# Reading a Nanobody Interface on Excinuclease ABC Subunit C

## The two chains and the site

Our target was a bacterial protein, excinuclease ABC subunit C, which takes part in nucleotide excision repair. The chain we used may be only one domain of it.

Target sequence: MYYVYILKSINIPNQIYTGSTSDLQKRLESHNEGANNHTSKYRPWKLVWYCAFPNKKKAEEFEQYLKTSSGIAFKRKRFL

The binder was a nanobody, a single-domain antibody, numbered here sequentially along its chain.

Starting nanobody: QVQLQESGGGLVQPGGSLRLSCAASGSTIRNYALGWYRQAPGKQREQVATIYSSGSTEYADSVKGRFTISRDNAKNTVYLQMNSLKPEDTAVYYCNAVGLRVSLPGDESWGQGTQVTVSS

Computed backbone of the complex, before any changes:
């Protein structure tokens, strides 16, 4: 399974991170342990929402959609 | 969800020390990122210190070398040792827990706060 997920920063509450991974538990821990340069300064991160796809390409396409202007509106209306 | 209760706040002179405790109930703190935050009147809440499940720690620059966060998983408790206190450390101090498990998204808890006042 491949996951698309949304994180929210505890320290900077308007900071949202969207990503995709095959191992959501490990990826959440990685963000909170500071292993990613872009996310480490906003940790700790709270997992707000996720979904699963059986196909990696579909998960990556959905991640890219969520980063478009219409995807950002969708996230704010439905998940945030 | 974990429930949090702070204690150990009070009035102290500049240069003094205090130890804050945060007792957790309802769940083990083992799989949480745990933190201390503070808010002075008219200011935004700011991070003071965080301890992660790995044991790694973070501190605000203003408290580095003076404050130490620690945790005791067996007692389900988080501590903040505050040394060399300054008037600018005066604030309400809050304990925070953020779940690191995927099983329940949005797992975030805050205590009600304990007042720390540093004044001569």
């Amino acid at each position: 399974m491949y996951y698309v997920y949304i994180l929210k920063s505890i320290n900077i509450p308007n900071q949202i991170y969207t990503g995709s991974t095959s191992d959501l538990q490990k990826r959440l821990e990685s963000h909170n342990e500071g292993a990613n340069n872009h996310t480490s300064k906003y940790r700790p991160w709270k997992l707000v929402w996720y979904c699963a796809f059986p196909n990696k390409k579909k998960a990556e396409e959905f991640e890219q959609y969520l980063k478009t202007s219409s995807g950002i509106a969708f996230k704010r209306k439905r998940f945030l | 969800q974990v429930q949090l209760q702070e204690s150990g706040g009070g009035l102290v002179q500049p240069g003094g020390s205090l130890r804050l405790s945060c007792a957790a109930s309802g769940s083990t703190i083992r799989n949480y990122a745990l933190g201390w935050y503070r808010q002075a009147p008219g200011k935004q809440r700011e991070q003071v210190a965080t301890i992660y499940s790995s044991g790694s720690t973070e501190y605000a620059d203003s408290v580095k070398g003076r404050f130490t966060i620690s945790r005791d998983n067996a007692k389900n408790t988080v501590y903040l040792q505050m040394n060399s206190l300054k008037p600018e450390d005066t604030a309400v101090y809050y304990c925070n827990a953020v779940g690191l498990r995927v099983s329940l998204p949005g797992d975030e808890s805050w205590g009600q706060g304990t007042q720390v006042t540093v004044s001569s």

No laboratory affinity measurement stood behind anything that follows: structures and outcomes alike were computed, and the verdicts on binding are predictions.

The site had three parts. A helical face ran from Leu24 to Glu33 and included the acidic residues Glu29 and Glu33. A strand, Trp45 to Tyr50, was largely hydrophobic but carried Lys46. Loops contributed Ile10, Asn11, Arg43 and Pro44.

In the starting model, binder CDR3 covered the helix and strand. Val102 packed among target Leu24, Gln25, Leu47 and Tyr50, Leu100 sat on Asn32, and Glu108 formed a salt bridge with Lys46. CDR2 reached the Arg43 loop through Tyr52 and Glu58, while framework residues Tyr37 and Gln47 held Asn11.

Each mutant was compared with the reference, meaning the best design up to that point. A substitution was carried forward only if it was predicted to improve on that reference.

## CDR1 beside Pro44, CDR3 beside Leu47

We began in CDR1 with A33K. Binder Ala33 was a small residue that only grazed target Pro44. The lysine mutant was predicted to be strongly deleterious, so the starting design remained the reference. The model no longer placed the binder with any confidence, leaving no new contacts to interpret. A long, charged side chain probably suited this tight spot poorly.

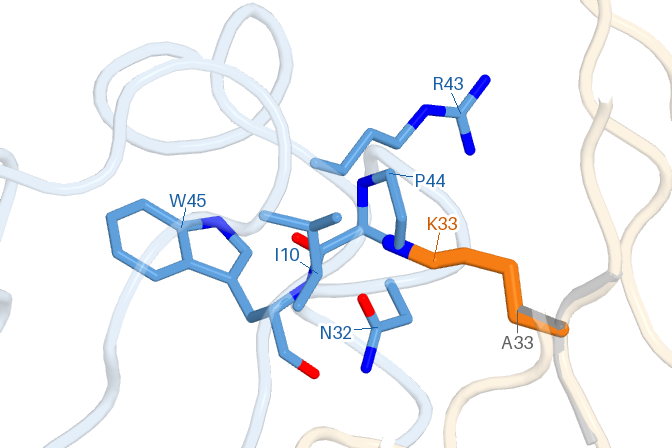
Close-up of A33K laid onto the earlier design's pose, with the old side chain gray, the new one orange, and target residues Ile10, Asn32, Arg43, Pro44 and Trp45 blue. Each close-up shows one of several predicted models, with close polar atoms joined by dashes; the discussion ignores those that don't recur across predictions.

Next came G106I in CDR3. Binder Gly106 had no side chain to offer, but its backbone hydrogen-bonded to the backbone of target Leu47. Isoleucine was expected to reduce affinity severely, and the reference stood. Here too the predicted placement became unreliable. The likeliest reason was bulk, added where the chain ran close to the target strand.

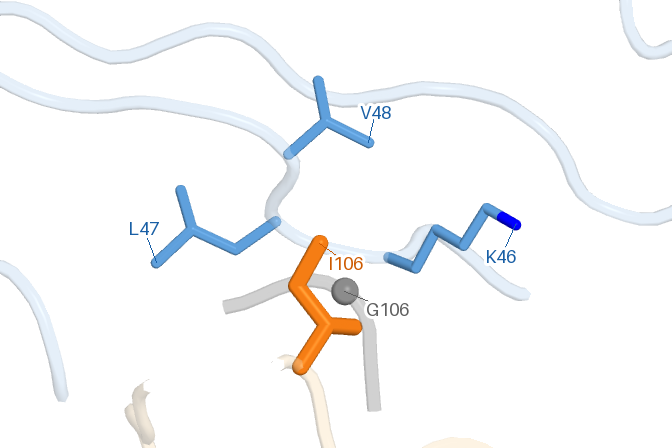
Close-up of G106I, showing target residues Lys46, Leu47 and Val48.

## CDR2 near Glu33, CDR3 near Lys46

The third mutant, S54E, put an acid in CDR2, where binder Ser54 lightly touched target Glu33. The substitution was predicted to be neutral and was not adopted. Glu54 packed on Glu33 and formed a salt bridge with target Arg43, while binder Glu58 lost its packing on that arginine. A plausible reading is that the attraction to Arg43 was offset by the nearness of another acid, Glu33.

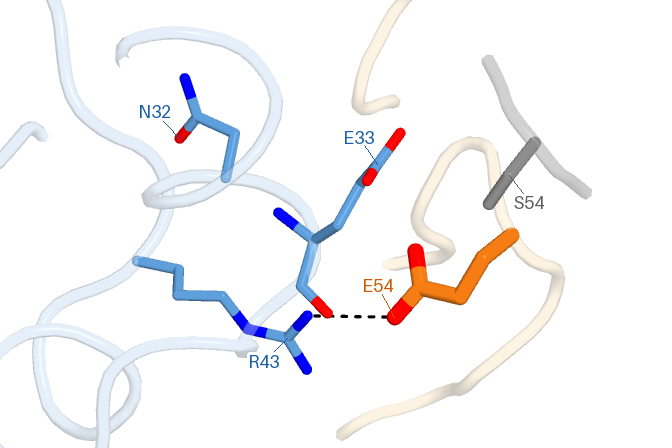
Close-up of S54E, showing target residues Asn32, Glu33 and Arg43.

D107E kept the negative charge in CDR3 and lengthened the side chain. Binder Asp107 had made only slight contact with target Lys46. Predicted binding was improved, and Glu107 entered the reference. Yet the new residue touched Lys46 no more firmly than the old one. Elsewhere, binder Ser54 gained a hydrogen bond to Glu33, while Glu108 lost packing on Lys46 and Trp110 lost packing on Ile10. These contacts don't account clearly for the gain.

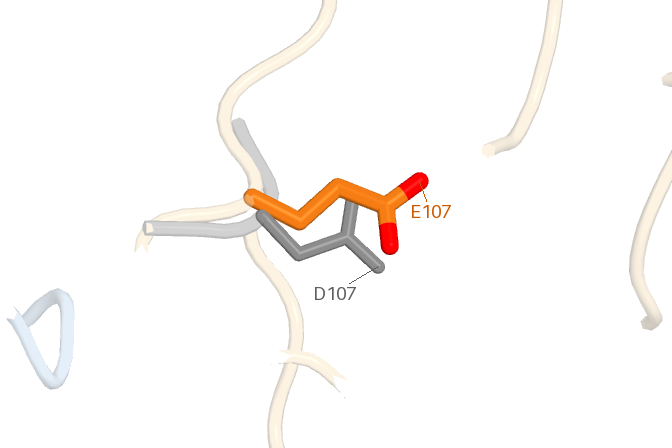
Close-up of D107E, in which no target residue is close enough to be drawn.

## The Arg43 loop and the turn of CDR3

With Glu107 in place, we turned to Y52E. Binder Tyr52 lay across target Asn32, Arg43 and Pro44. Its replacement by glutamate was predicted to be strongly deleterious, so Tyr52 stayed. Glu52 kept only the packing on Asn32 and brought its negative charge close to target Glu33. Losing the aromatic surface and placing like charges together probably both hurt, although binder Arg45 gained a hydrogen bond to the backbone of Ile10.

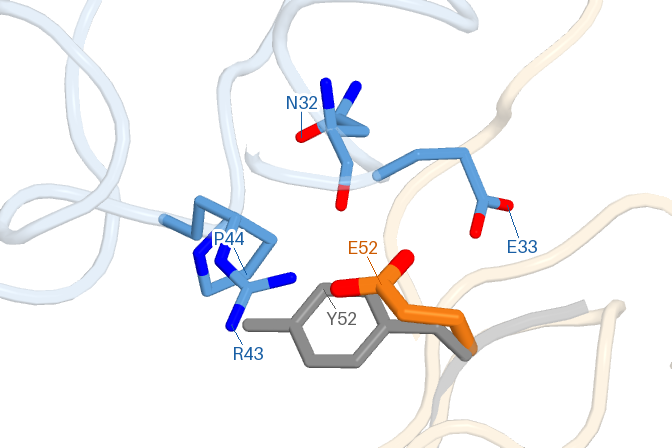
Close-up of Y52E, showing target residues Asn32, Glu33, Arg43 and Pro44.

G106D returned to the glycine whose backbone paired with target Leu47, this time with a smaller, acidic side chain. The modelled interface deteriorated badly, and the reference was unchanged. The binder shifted on the target, and Asp106 held no lasting contact there. As with isoleucine, the simplest inference was that this position had little room for a side chain.

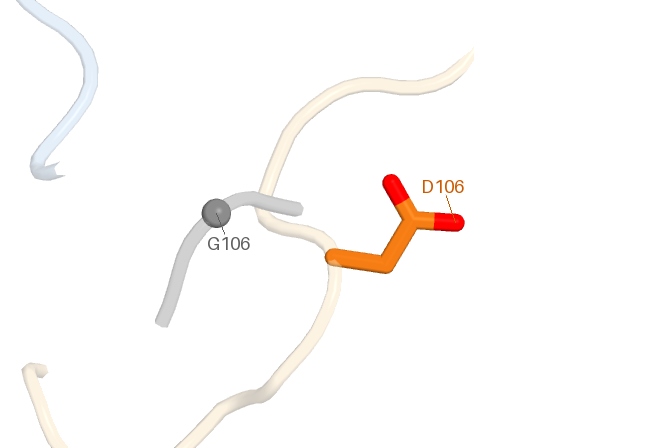
Close-up of G106D, with the old binder laid onto the new pose and no target residue close enough to be drawn.

A gentler change, G99A, added one methyl group to a CDR3 glycine that had no lasting contact with the target. Predicted binding was essentially unchanged, and Gly99 was retained. Ala99 just brushed target Leu28, while the Gly106 backbone bond to Leu47 disappeared from the model. The small side chain was evidently tolerated, and losing that one hydrogen bond did not by itself bring a predicted penalty.

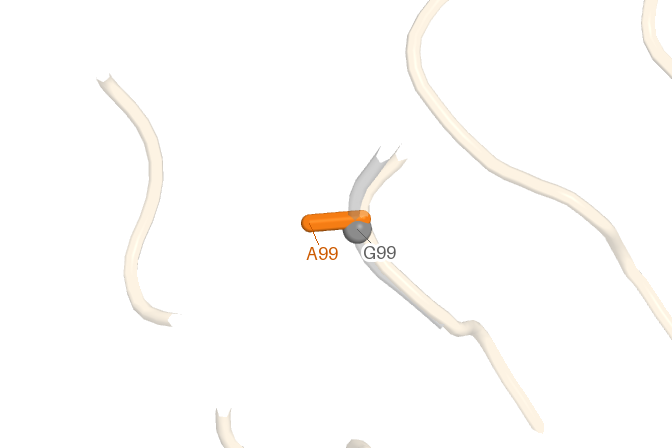
Close-up of G99A, in which no target residue is close enough to be drawn.

## CDR2 between the acidic helix and Pro44

S53K placed a positive charge in CDR2, where binder Ser53 had lightly touched target Glu33. The substitution was predicted to be beneficial, and Lys53 joined Glu107 in the reference. The lysine formed a salt bridge with target Glu29, and its backbone hydrogen-bonded to Glu33. Binder Ser54 also gained a backbone hydrogen bond to Glu33. Opposite charges offered a natural explanation, though some CDR3 packing was lost: Arg101 from Gln25 and Val102 from Tyr50.

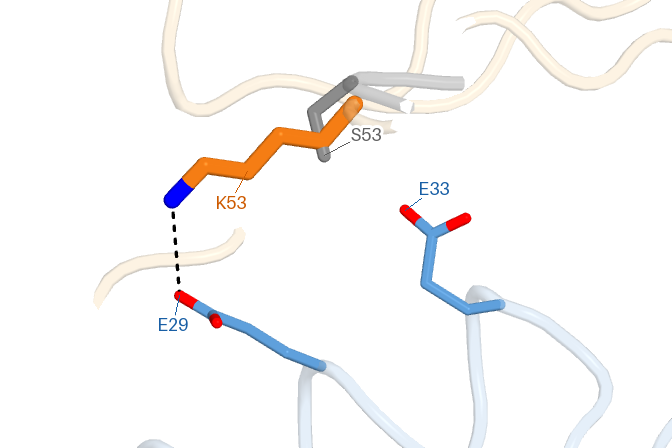
Close-up of S53K, showing target residues Glu29 and Glu33.

In T50W, a modest CDR2 residue that grazed target Pro44 gave way to the largest aromatic. This mutant was expected to bind far less well, and Thr50 was kept. Trp50 did pack on Pro44, but binder Val98 lost its own packing there. The tryptophan may simply have been too large for the space, gaining one contact while disturbing its neighbor.

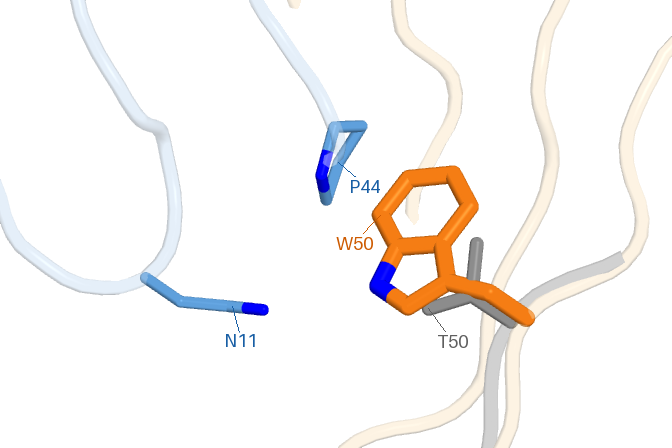
Close-up of T50W, showing target residues Asn11 and Pro44.

K53N then tested the new lysine, which bridged to target Glu29 and held Glu33 through its backbone. Asparagine was polar but uncharged. The substitution was predicted to be deleterious, so Lys53 remained. Asn53 made only slight contact with Glu33. Binder Arg101 picked up a salt bridge with Glu29, but this did not rescue the prediction. The result agreed with a useful role for positive charge at position 53 itself.

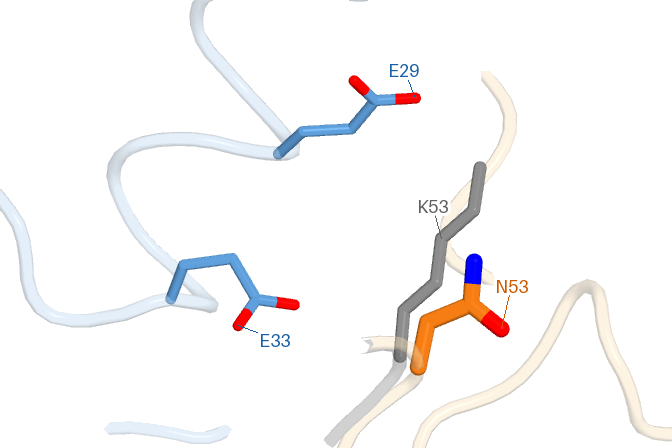
Close-up of K53N, showing target residues Glu29 and Glu33.

## CDR3 along the strand, CDR2 beside Glu33

G106E revisited the backbone contact with target Leu47, now with a longer acid. Predicted binding was sharply reduced, and Gly106 stayed in the reference. The model again gave no dependable placement. Isoleucine, aspartate and glutamate differ in shape and charge, but all add a side chain that glycine lacks, and that shared feature was the likely problem.

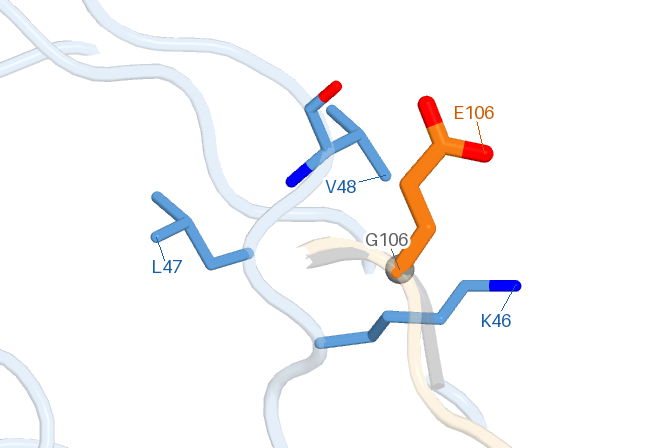
Close-up of G106E, showing target residues Lys46, Leu47 and Val48.

V98G went the other way and removed a side chain. Binder Val98 packed on target Ile10, Pro44 and Lys46, bridging the loops and the strand. The substitution was expected to hurt greatly, and valine was retained. No trustworthy arrangement of the complex emerged. Glycine could not replace the lost hydrophobic surface, which probably mattered at this junction.

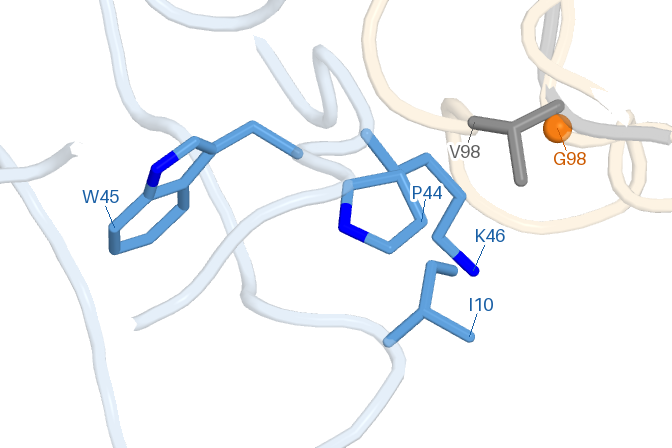
Close-up of V98G laid onto the earlier design's pose, showing target residues Ile10, Pro44, Trp45 and Lys46.

With S56K, we tried a second lysine in CDR2. Binder Ser56 lightly touched target Glu33 and Arg43. Despite the acid nearby, the mutant was predicted to be strongly deleterious, and the serine stayed. The Lys56 side chain hydrogen-bonded to the backbone of Glu33, with no salt bridge to its acidic group. Repulsion from neighboring Arg43 may have contributed, but the contacts alone did not explain so large a loss.

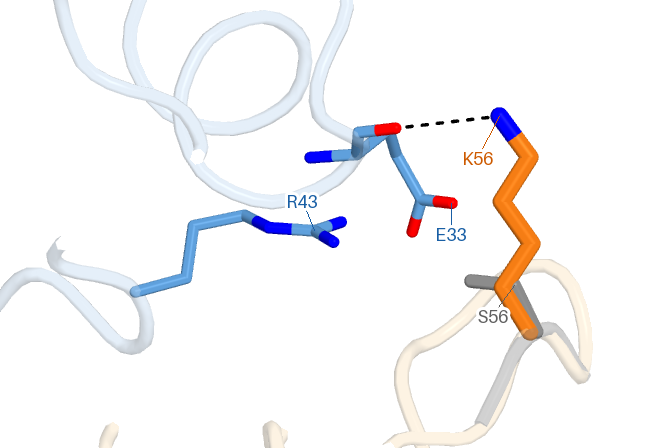
Close-up of S56K, showing target residues Glu33 and Arg43.

## CDR3 between the helix and the strand

V102F enlarged a central hydrophobic residue. Binder Val102 packed on target Leu24, Gln25 and Leu47, and its backbone hydrogen-bonded to Gln25. The modelled interface deteriorated, so valine was kept. Phe102 preserved the backbone bond and the packing on Leu24 and Gln25, but exchanged Leu47 for Tyr50. The pocket between helix and strand probably suited the compact valine better than a broad ring.

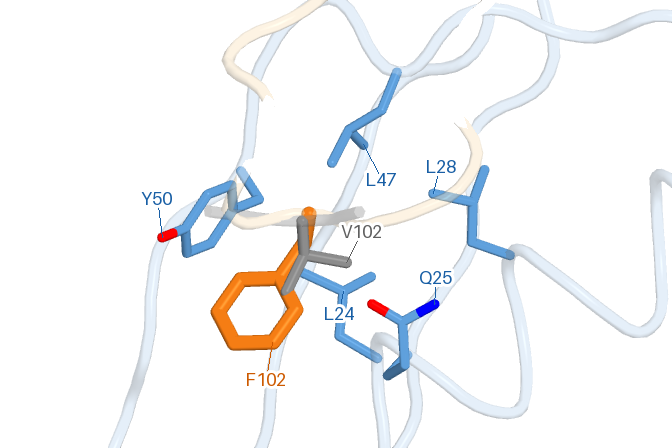
Close-up of V102F, showing target residues Leu24, Gln25, Leu28, Leu47 and Tyr50.

L100M was a subtler exchange of one hydrophobic side chain for another. Binder Leu100 packed on target Asn32 and used its backbone to hydrogen-bond to Gln25. The mutant was nevertheless expected to show reduced affinity, and the reference held. Met100 kept both contacts, and the only recorded loss was Val98's packing on Pro44. That left the decline largely unexplained.

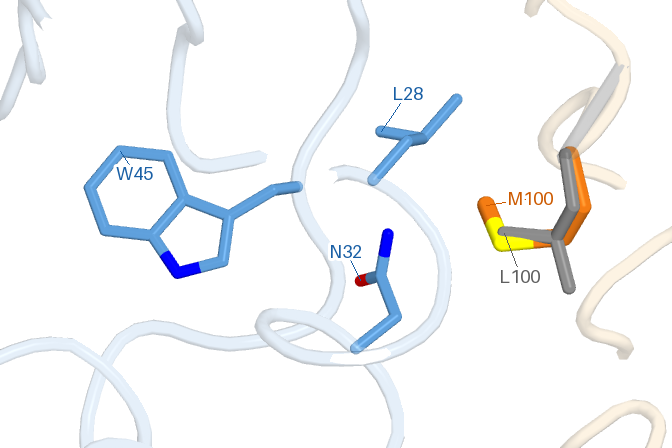
Close-up of L100M, showing target residues Leu28, Asn32 and Trp45.

E107W replaced the adopted glutamate, which still only skimmed target Lys46, with a large aromatic. The substitution was predicted to be deleterious, and Glu107 remained. Trp107 actually packed on target Leu47, Val48 and Tyr50. In the same model, however, binder Pro105 lost its packing on Leu47 and Gly106 lost its backbone bond there. The bulky ring had perhaps gained its contacts at its neighbors' expense.

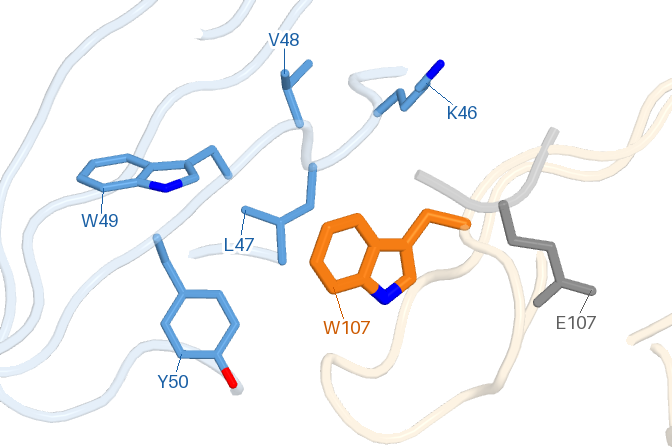
Close-up of E107W, showing target residues Lys46, Leu47, Val48, Trp49 and Tyr50.

P105I addressed the same strand from two residues away. Binder Pro105 packed on target Leu47 alone. Predicted binding was improved, and Ile105 entered the reference beside Lys53 and Glu107. The isoleucine packed on Leu47, Val48, Trp49 and Tyr50. Binder Val102 regained Tyr50, and Arg101 regained Gln25, although Val98 lost Pro44. Broader hydrophobic contact with a hydrophobic strand was the likely benefit.

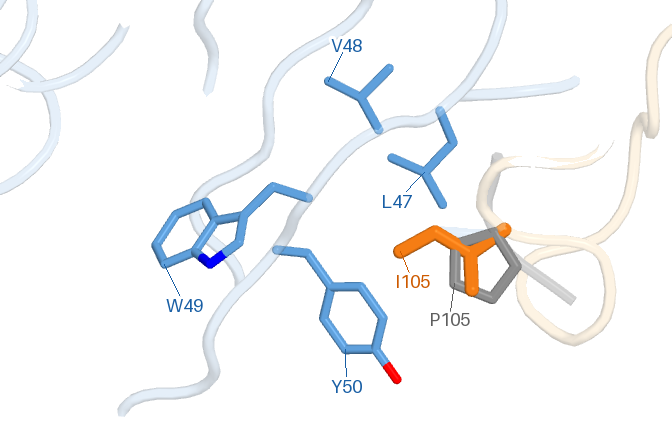
Close-up of P105I, showing target residues Leu47, Val48, Trp49 and Tyr50.

## The Arg43 salt bridge and the Asn32 contact

E58D shortened the CDR2 acid that both packed on target Arg43 and formed a salt bridge with it. The outcome was predicted to be neutral, and Glu58 was retained. Asp58 kept the salt bridge but lost the packing. Preserving the negative charge was probably what made the exchange tolerable.

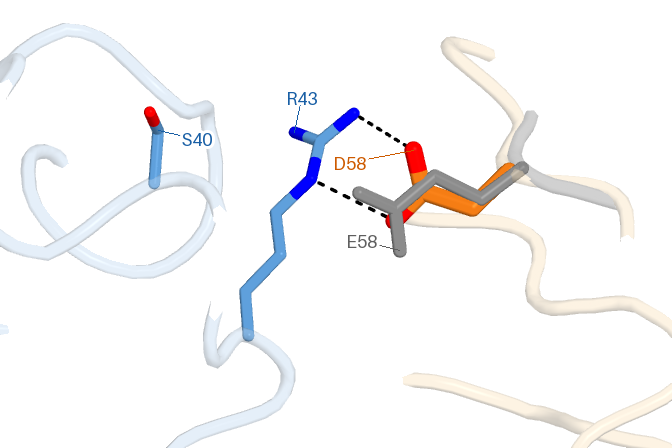
Close-up of E58D, showing target residues Ser40 and Arg43.

L100F brought an aromatic ring to the position that packed on target Asn32. The substitution was predicted to be strongly deleterious, so Leu100 stayed. Phe100 kept the backbone bond to Gln25 and packed more widely, on Glu29, Asn32 and Glu33. Those extra contacts set a nonpolar ring against two charged residues, a poor match that may have contributed to the loss.

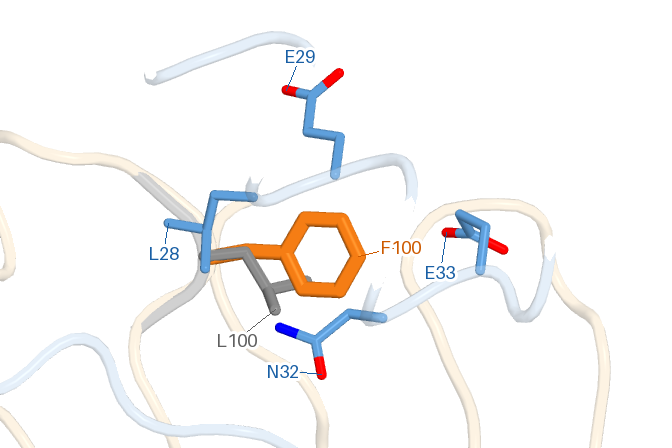
Close-up of L100F, showing target residues Leu28, Glu29, Asn32 and Glu33.

## The design that remained

The final reference carried S53K, P105I and D107E, and was predicted to bind far better than the starting nanobody.

Final nanobody: QVQLQESGGGLVQPGGSLRLSCAASGSTIRNYALGWYRQAPGKQREQVATIYKSGSTEYADSVKGRFTISRDNAKNTVYLQMNSLKPEDTAVYYCNAVGLRVSLIGEESWGQGTQVTVSS

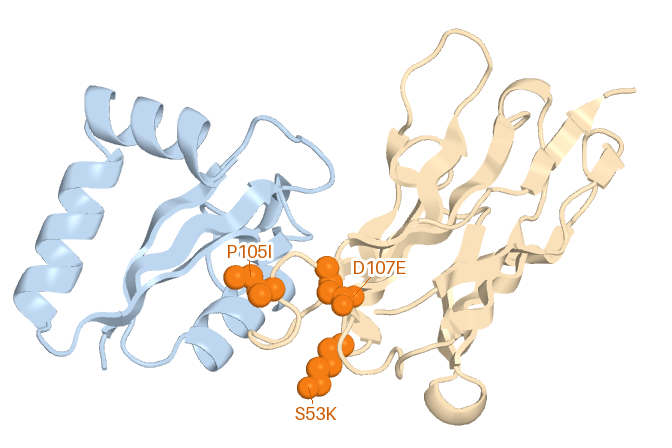
The whole final complex, with the target pale blue, the binder pale orange, and the side chains that differ from the start shown as orange spheres.

## What this target wants from a binder

The predictions favor a compact hydrophobic CDR3 laid between the target's helix and strand. Val98 covers Ile10 and Lys46, Val102 fills the space near Leu24, Leu47 and Tyr50, and Ile105 spreads along Leu47 to Tyr50. Leucine is favored at position 100 over both methionine and phenylalanine, though the contacts do not fully say why. More contact is not automatically better: Trp50, Phe100 and Trp107 all gained packing and still fared worse.

Position 106 favors glycine, since all three side chains tried there were predicted to be severely harmful. Its backbone bond to Leu47 is probably useful but not decisive, because G99A lost it without a predicted penalty. Position 99 tolerates alanine.

Charge needs careful placement. Lysine at position 53 is favored opposite Glu29, over both serine and asparagine, but lysine at 56 or 33 is not. An acid at 58 suits Arg43, whether glutamate or aspartate. At 52, tyrosine is favored against the Arg43 and Pro44 loop, and glutamate should be avoided near Glu33. At 54, serine and glutamate were predicted to be equivalent. Glutamate is favored at 107 over aspartate and tryptophan, for reasons the contacts leave open.

Finally, binder Tyr37 and Gln47 at Asn11, and Glu108 at Lys46, kept their contacts in the final model. No substitution tested them, so keeping them is a sensible default rather than a demonstrated need.